Editing a minibinder against an Alcaligenes faecalis protein

The target is a transglutaminase-like domain-containing protein from Alcaligenes faecalis, possibly just one domain of it.

Target sequence: MLDELHVNLQPLEDCDFECDGMTYAIATALERAGITHRRMVGHVYWNPGQDVIDPHCWIELANGVVIDFRLRMWVGDDDAVPHGVFRVQPNDLLYVGQEQTTELPSWEVLEIMTDERLSQLRLYMPEAIR

Starting binder: RRERRERLREIFREVQRRAREAEVSYRDRQIIFRAGLAAFGFQPPGEFTPEDAERFREILERIFDPEEAREVLEELAR

Co-folded model of the target and the binder:
């Protein structure tokens, strides 16, 4: 499931978004698939005490799963840095934040901000479990 | 309404193109995105401060000539 979700969302990685826009685009796709999630904003510590990313936005799913396509942009393009859809290991990576309170932009607005790239993506999402 | 959304679409398509050509920083691209959300009537996920709004104006003045930047800012203020 996590790998399939990552593959289905991968086309969004190519959009010219930073982490905040990425959480809106991912959340819109998850909403359409009926997948429960939270949009988060806060700070991220990679190897606590060494690298701090602030501000940062990410998606949280159940059971410690995070969706983050923009962490490597800040801490380095290294296979050791988590990327995509992954379960956070408490020792290496610490996300500290709160749920975004902002309204999710409509699909139409996101299309405009991506220069209509969202409509050209063939996002395949599993059927939602209600 | 729909005419305004179409003008905003054209404005931000051009802003993004010019920002890419000027190789503005990733932080400045976040400011552009947040300003775009605000123009379309949405709040950004993080705080959008008066400092951020001033930075957005500076970005526009860097990527547009003075008359173009003024016209964009006036349209966004409507």
């Amino acid at each position: 499931m996590l790998d399939e979700l990552h593959v289905n969302l991968q086309p969004l990685e190519d959009c010219d978004f930073e982490c905040d826009g990425m959480t809106y685009a991912i959340a819109t796709a998850l909403e359409r698939a009926g997948i429960t999630h939270r949009r988060m904003v806060g700070h991220v510590y990679w190897n606590p005490g060494q690298d701090v990313i602030d501000p940062h936005c990410w998606i949280e799913l159940a059971n410690g799963v995070v969706i983050d396509f923009r962490l490597r942009m800040w801490v380095g393009d290294d296979d050791a840095v988590p990327h995509g859809v992954f379960r956070v290991q408490p020792n290496d990576l610490l996300y500290v934040g709160q749920e975004q309170t902002t309204e999710l932009p409509s699909w139409e607005v996101l299309e405009i901000m991506t220069d209509e790239r969202l409509s050209q993506l063939r996002l395949y999402m599993p059927e939602a479990i209600r | 309404r729909r005419e305004r959304r179409e003008r905003l679409r054209e404005i931000f398509r051009e802003v993004q193109r010019r920002a890419r050509e000027a190789e503005v920083s990733y932080r400045d691209r976040q400011i552009i995105f947040r300003a775009g959300l605000a123009a379309f009537g949405f709040q950004p996920p993080g705080e959008f401060t008066p400092e951020d709004a001033e930075r957005f104006r500076e970005i526009l003045e860097r990527i547009f000539d003075p008359e173009e930047a003024r016209e964009v800012l006036e349209e966004l203020a409507r």

All structures and effects here are computed, with outcomes judged by a predicted interface score and none confirmed by experiment.

The first candidate edits the binder with Q16L in helix 1, Q30M and L37A in helix 2, and Q43D in a loop. The starting design has no reliable placement on the target, so the old residues have no assignable contacts. The candidate is inferior by the score and is dropped. Its placement is also uncertain, leaving no contacts to explain why.

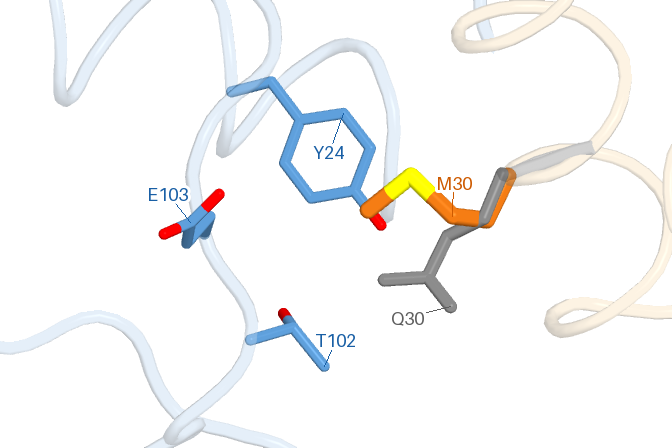
Q30M near target Y24, T102 and E103, with the old binder laid onto the new pose (old side chain gray, new orange, target blue). The close-ups each come from a single predicted structure, whose polar contacts are dashed; the discussion ignores those that don't recur across predictions.

F40L shrinks a helix 2 side chain of the still unplaced starting design. Predicted binding is improved, and this becomes the parent sequence. The binder now settles with L40 against the target's helical V109, I112 and M113, a hydrophobic patch where phenylalanine may have been too bulky.

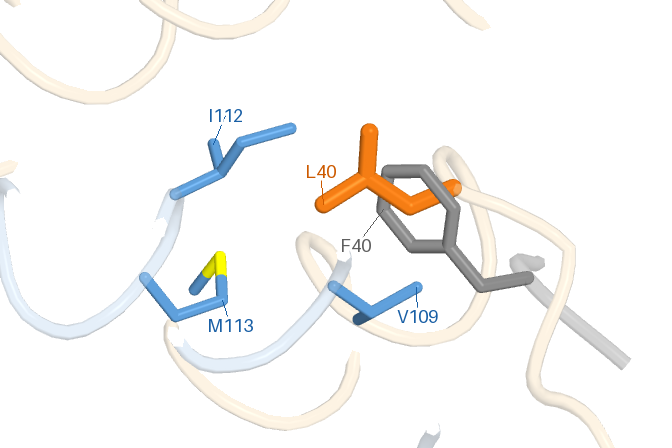
F40L beside target V109, I112 and M113.

Next come R13Q and L37N. R13, in helix 1, forms a salt bridge with target D115, while L37 lies against target Y24 and P105. Computed binding goes down sharply, and both edits are discarded. The model can no longer place the binder with confidence. A polar amide probably suits leucine's nonpolar site poorly, though the lost charge could also contribute.

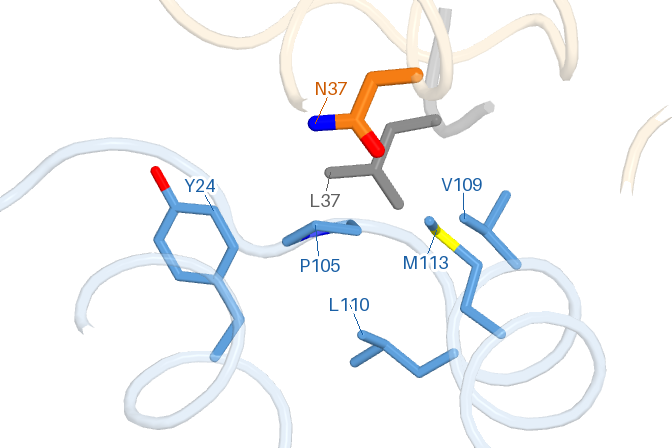
L37N among target Y24, P105, V109, L110 and M113.

Q30M is now tried alone, replacing a glutamine that rests on target E18 and D20. The predicted effect is positive, and the edit joins the parent sequence. Methionine touches the same residues, while binder R34 loses its salt bridge to D20. The contacts offer little explanation, though a flexible nonpolar chain may fit better along these acids' carbon atoms.

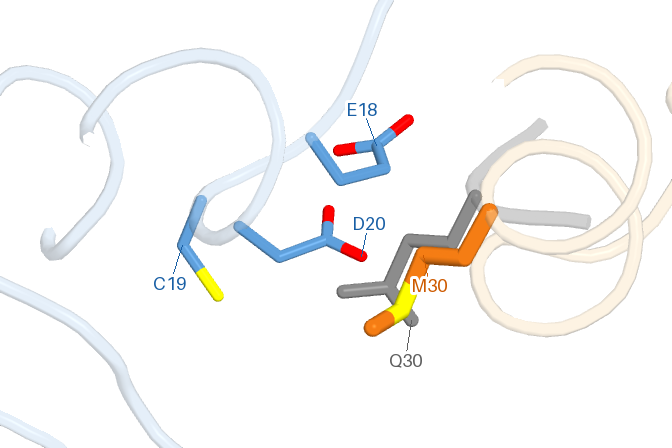
Q30M beside target E18, C19 and D20.

F42E puts an acid in the binder's loop, where phenylalanine nestles among target Y24, E103, L104 and P105. This candidate is expected to be a much weaker binder and is set aside. Glutamate hydrogen-bonds to target S106 and touches V109, but leaves the ring's site, and binder E47 loses its hydrogen bond to Y24. The new polar contact apparently cannot replace the aromatic packing.

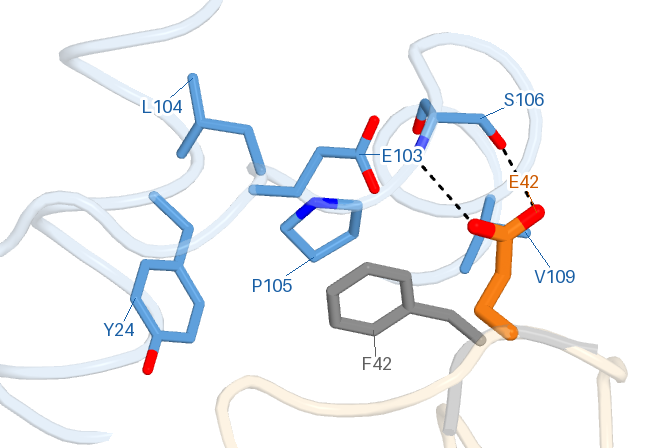
F42E with target Y24, E103, L104, P105, S106 and V109.

R13H and Y26R alter the arginine paired with target D115 and a helix 2 tyrosine lying on target E18, M73 and W74. The pair is superior by the score and is carried forward. H13 touches D115 and hydrogen-bonds to the target's I112 backbone, and R26 forms a salt bridge with E18. Binder R9 takes over the pairing with D115, while F12 and L37 reach target M113. Either edit could be responsible.

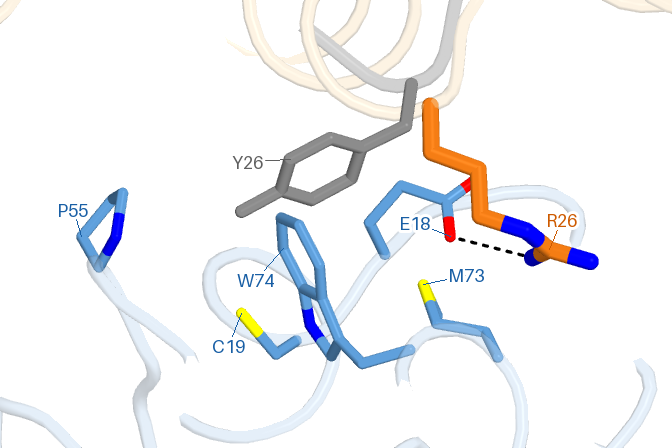
Y26R with target E18, C19, P55, M73 and W74.

R26N and F42Y change the new partner of target E18 and the ring beside target Y24. Predicted binding is greatly reduced, so the parent sequence stands. The binder shifts: N26 touches E18, M73 and W74 without a salt bridge, and Y42 trades Y24 and L104 for V109. Binder R9 also lets go of target D115. The ring's site may not accommodate a hydroxyl, but the two edits cannot be separated.

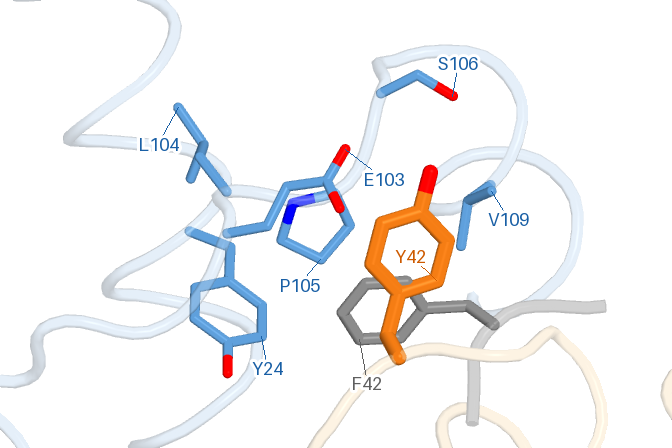
F42Y with target Y24, E103, L104, P105, S106 and V109.

R29K replaces a helix 2 arginine salt-bridged to target E18, and E47H a loop glutamate hydrogen-bonded to target Y24. The predicted effect is strongly negative, and neither is kept. The binder sits differently, with neither new residue holding a lasting contact. Lysine retains the charge, so arginine's reach and broad guanidinium group may matter, although histidine could share the blame.

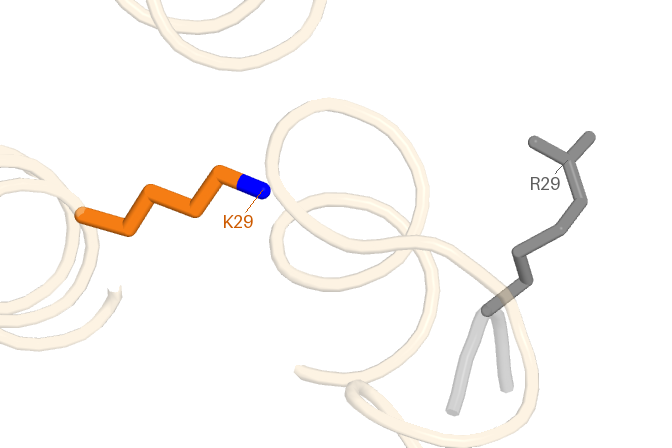
R29K, with the old binder laid onto the new pose and no target residue near enough to draw.

R34M changes a helix 2 residue currently without a stable target contact, and E47G removes the side chain bonded to target Y24. Computed binding goes down, and the pair is dropped. Neither replacement engages the target, and binder F42 slips off Y24, although P45 gains target T102. Glycine may loosen the loop.

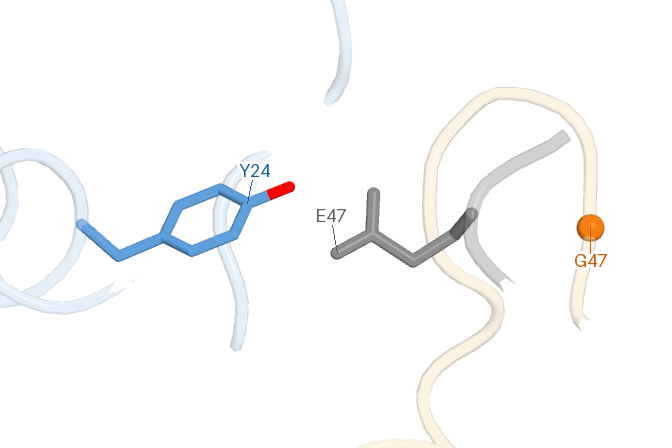
E47G beside target Y24.

R29Y and R34I revisit the arginine paired with target E18 and the unpaired one further along helix 2. This candidate is far inferior by the score and goes no further. Y29 lies on target E18 and M73, I34 just grazes D20, and binder F42 loses Y24. Giving up the salt bridge is a plausible cause, though not an isolated one.

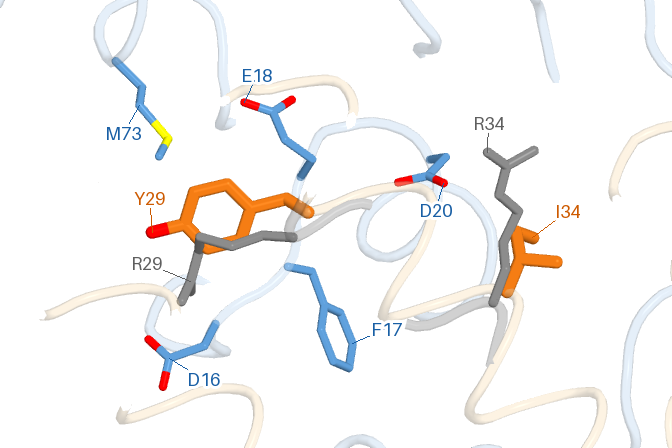
R29Y and R34I with target D16, F17, E18, D20 and M73.

Q16E alters a glutamine hydrogen-bonded to the backbone of target D16, while R26F removes an arginine paired with target E18. Predicted binding is sharply reduced, and both are rejected. No dependable pose remains. Repulsion between the new glutamate and this acidic loop seems likely, particularly since position 26 has already tolerated an aromatic ring.

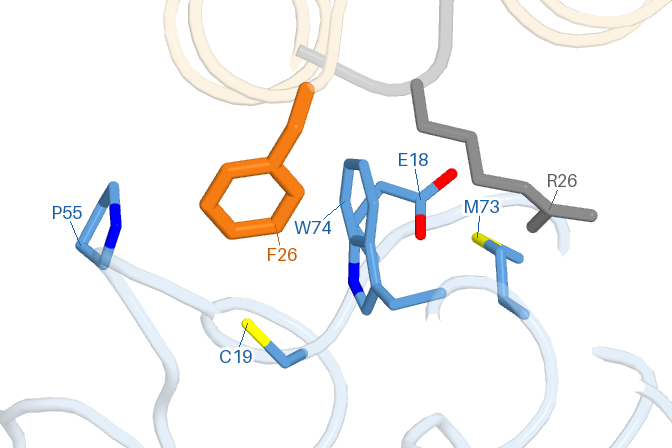
R26F with target E18, C19, P55, M73 and W74.

E47L, on its own, replaces the glutamate that leans on and hydrogen-bonds to target Y24. Predicted binding is essentially unchanged, and the parent sequence stays. Leucine only brushes Y24, and binder F42 loses that contact too. The hydrogen bond therefore looks dispensable, which turns suspicion toward R29K in the earlier pairing with E47H.

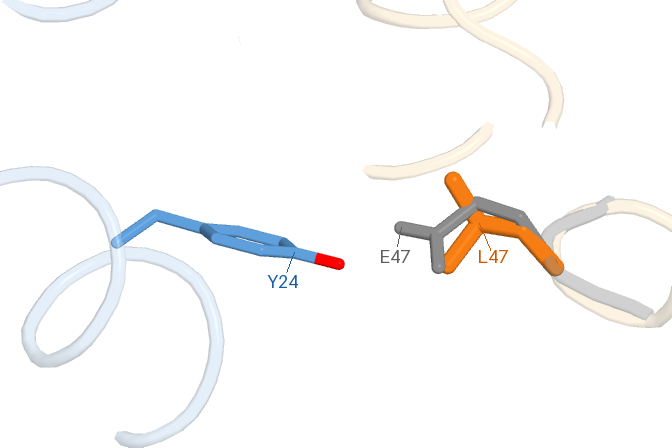
E47L beside target Y24.

F12Y adds a hydroxyl to a helix 1 ring resting on target M113, and F64M changes a loop residue with no steady target contact. The result is expected to be a stronger binder and becomes the parent sequence. Y12 keeps M113 and hydrogen-bonds to the target's D16 backbone. Binder H13 also bonds to D16, though R26 loses its salt bridge. With M64 making no lasting contact, tyrosine is the likelier contributor.

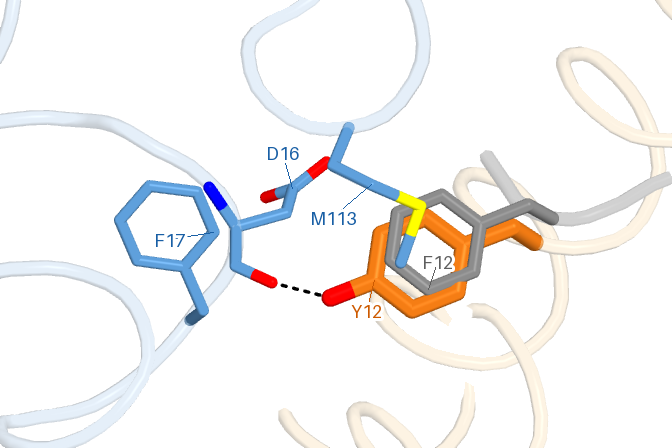
F12Y with target D16, F17 and M113.

The next candidate combines E23G, R26I, F33G and Q43N. Loop residues E23 and Q43 have no regular target partners. R26 touches target E18 and W74 and hydrogen-bonds to H56, while F33, in helix 2, covers target F17, D20, G21, Y24 and M113. Computed binding goes up, and all four are adopted. I26 packs against E18, M73 and W74, G33 scarcely meets M113, and the loop replacements remain unengaged. Binder R27 gains target W74, and L37 gains F17. Removing the ring may let helix 2 settle better, but no single edit can be credited.

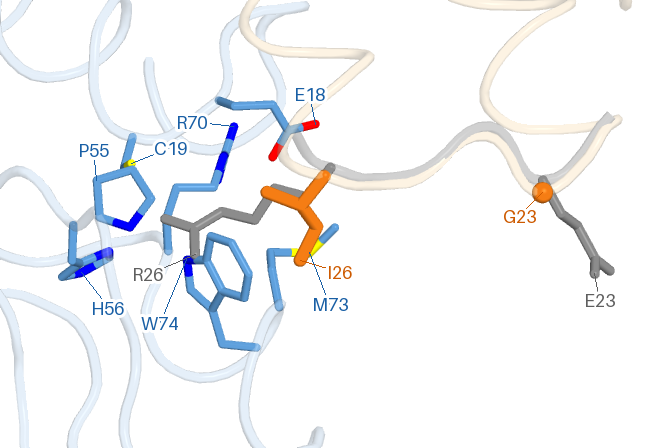
R26I and E23G with target E18, C19, P55, H56, R70, M73 and W74.

R29H and M30Y replace the arginine salt-bridged to target E18 and the methionine lying along target E18, C19 and D20. The predicted effect is heavily negative, so both are discarded. H29 touches W74 instead, and Y30 meets C19, D20 and P55. Both have left E18, and binder R9 loses its salt bridge to target E116. The rings may fit this loop less well than long, flexible chains.

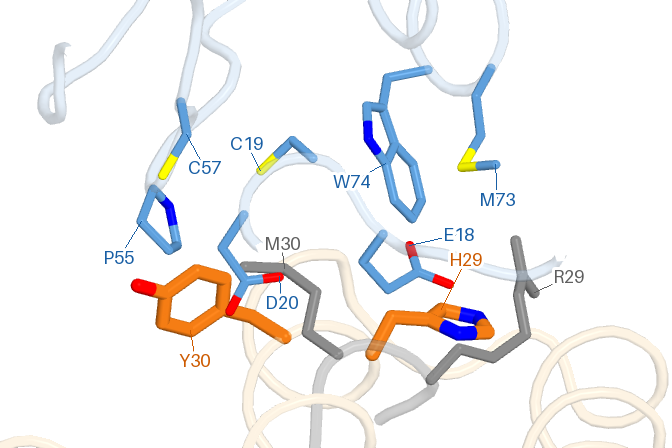
M30Y and R29H with target E18, C19, D20, P55, C57, M73 and W74.

R62G removes a helix 3 side chain that has no persistent target contact. Computed binding stays about level, and the edit is not retained. Glycine is equally unengaged, as expected of a position outside the interface.

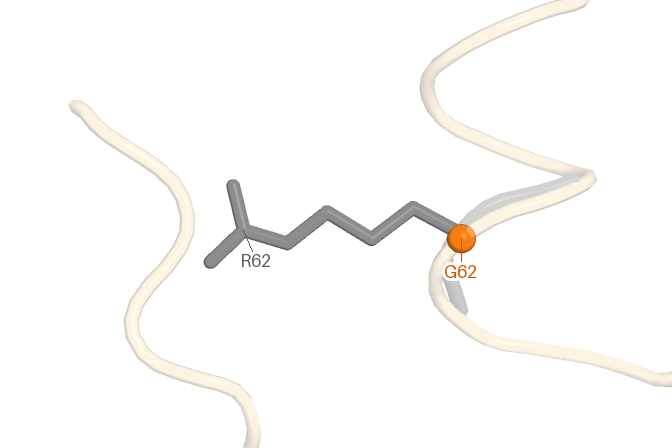
R62G, with no target residue near enough to draw.

L40A trims the leucine on target V109, I112 and M113. The score is much the same, and the parent sequence keeps leucine. Alanine touches only V109, while binder H13 gains a hydrogen bond to the M113 backbone and R9 and R27 lose some packing. This suggests that F40L helped more by removing bulk than by adding leucine's contacts.

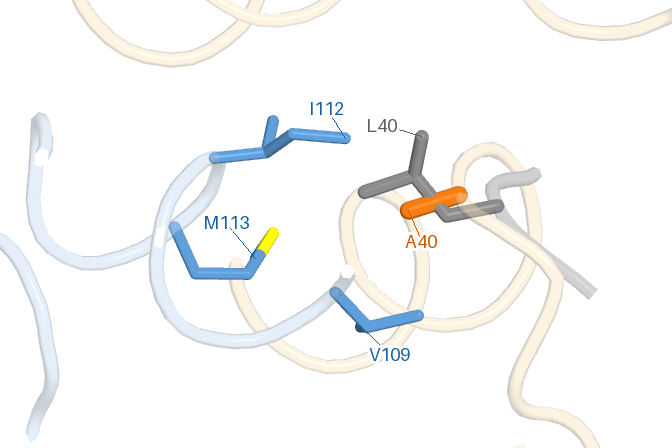
L40A beside target V109, I112 and M113.

The best design overall is the parent sequence reached with E23G, R26I, F33G and Q43N, which also carries F12Y, R13H, Q30M, F40L and F64M. Its interface is confidently modelled, and its predicted binding is far better than the starting design's.

Final binder: RRERRERLREIYHEVQRRAREAGVSIRDRMIIGRAGLAALGFNPPGEFTPEDAERFREILERIMDPEEAREVLEELAR

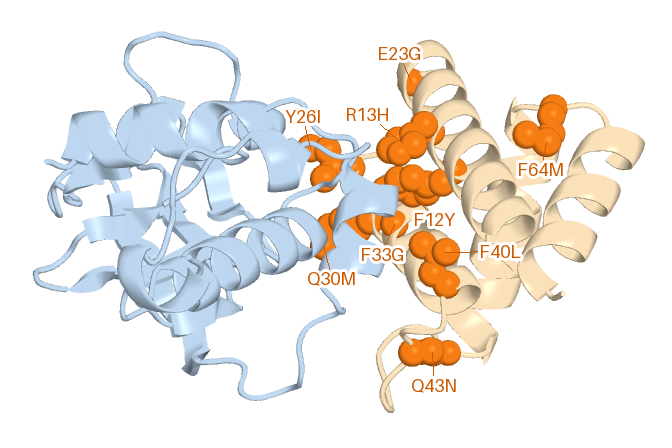
The final complex, with the target pale blue, the binder pale orange and side chains that differ from the start as orange spheres.

The predictions favor a nonpolar center bordered by basic and hydrogen-bonding side chains. Binder L37 and F42 cover the target surface around Y24 and P105, and position 40 favors leucine or alanine against the V109 helix. Binder I26 and M30 supply nonpolar packing near target E18, while position 33 can do without a side chain.

Around this center, binder arginines answer the target's acids: R5 pairs with E108, R9 with D115 and E116, R20 with D16, R29 with E18, and R34 with D20. Binder Y12, H13 and Q16 hydrogen-bond to target D16, and R27 to the D54 backbone. Position 62 appears tolerant, and 47 accepts leucine.

The clearest things to avoid are an acid at binder position 42 and phenylalanine at 40. On the evidence of combined edits only, the predictions also disfavor replacing R29, shrinking L37 or making it polar, and placing an acid at 16 or tyrosine at 30 or 42.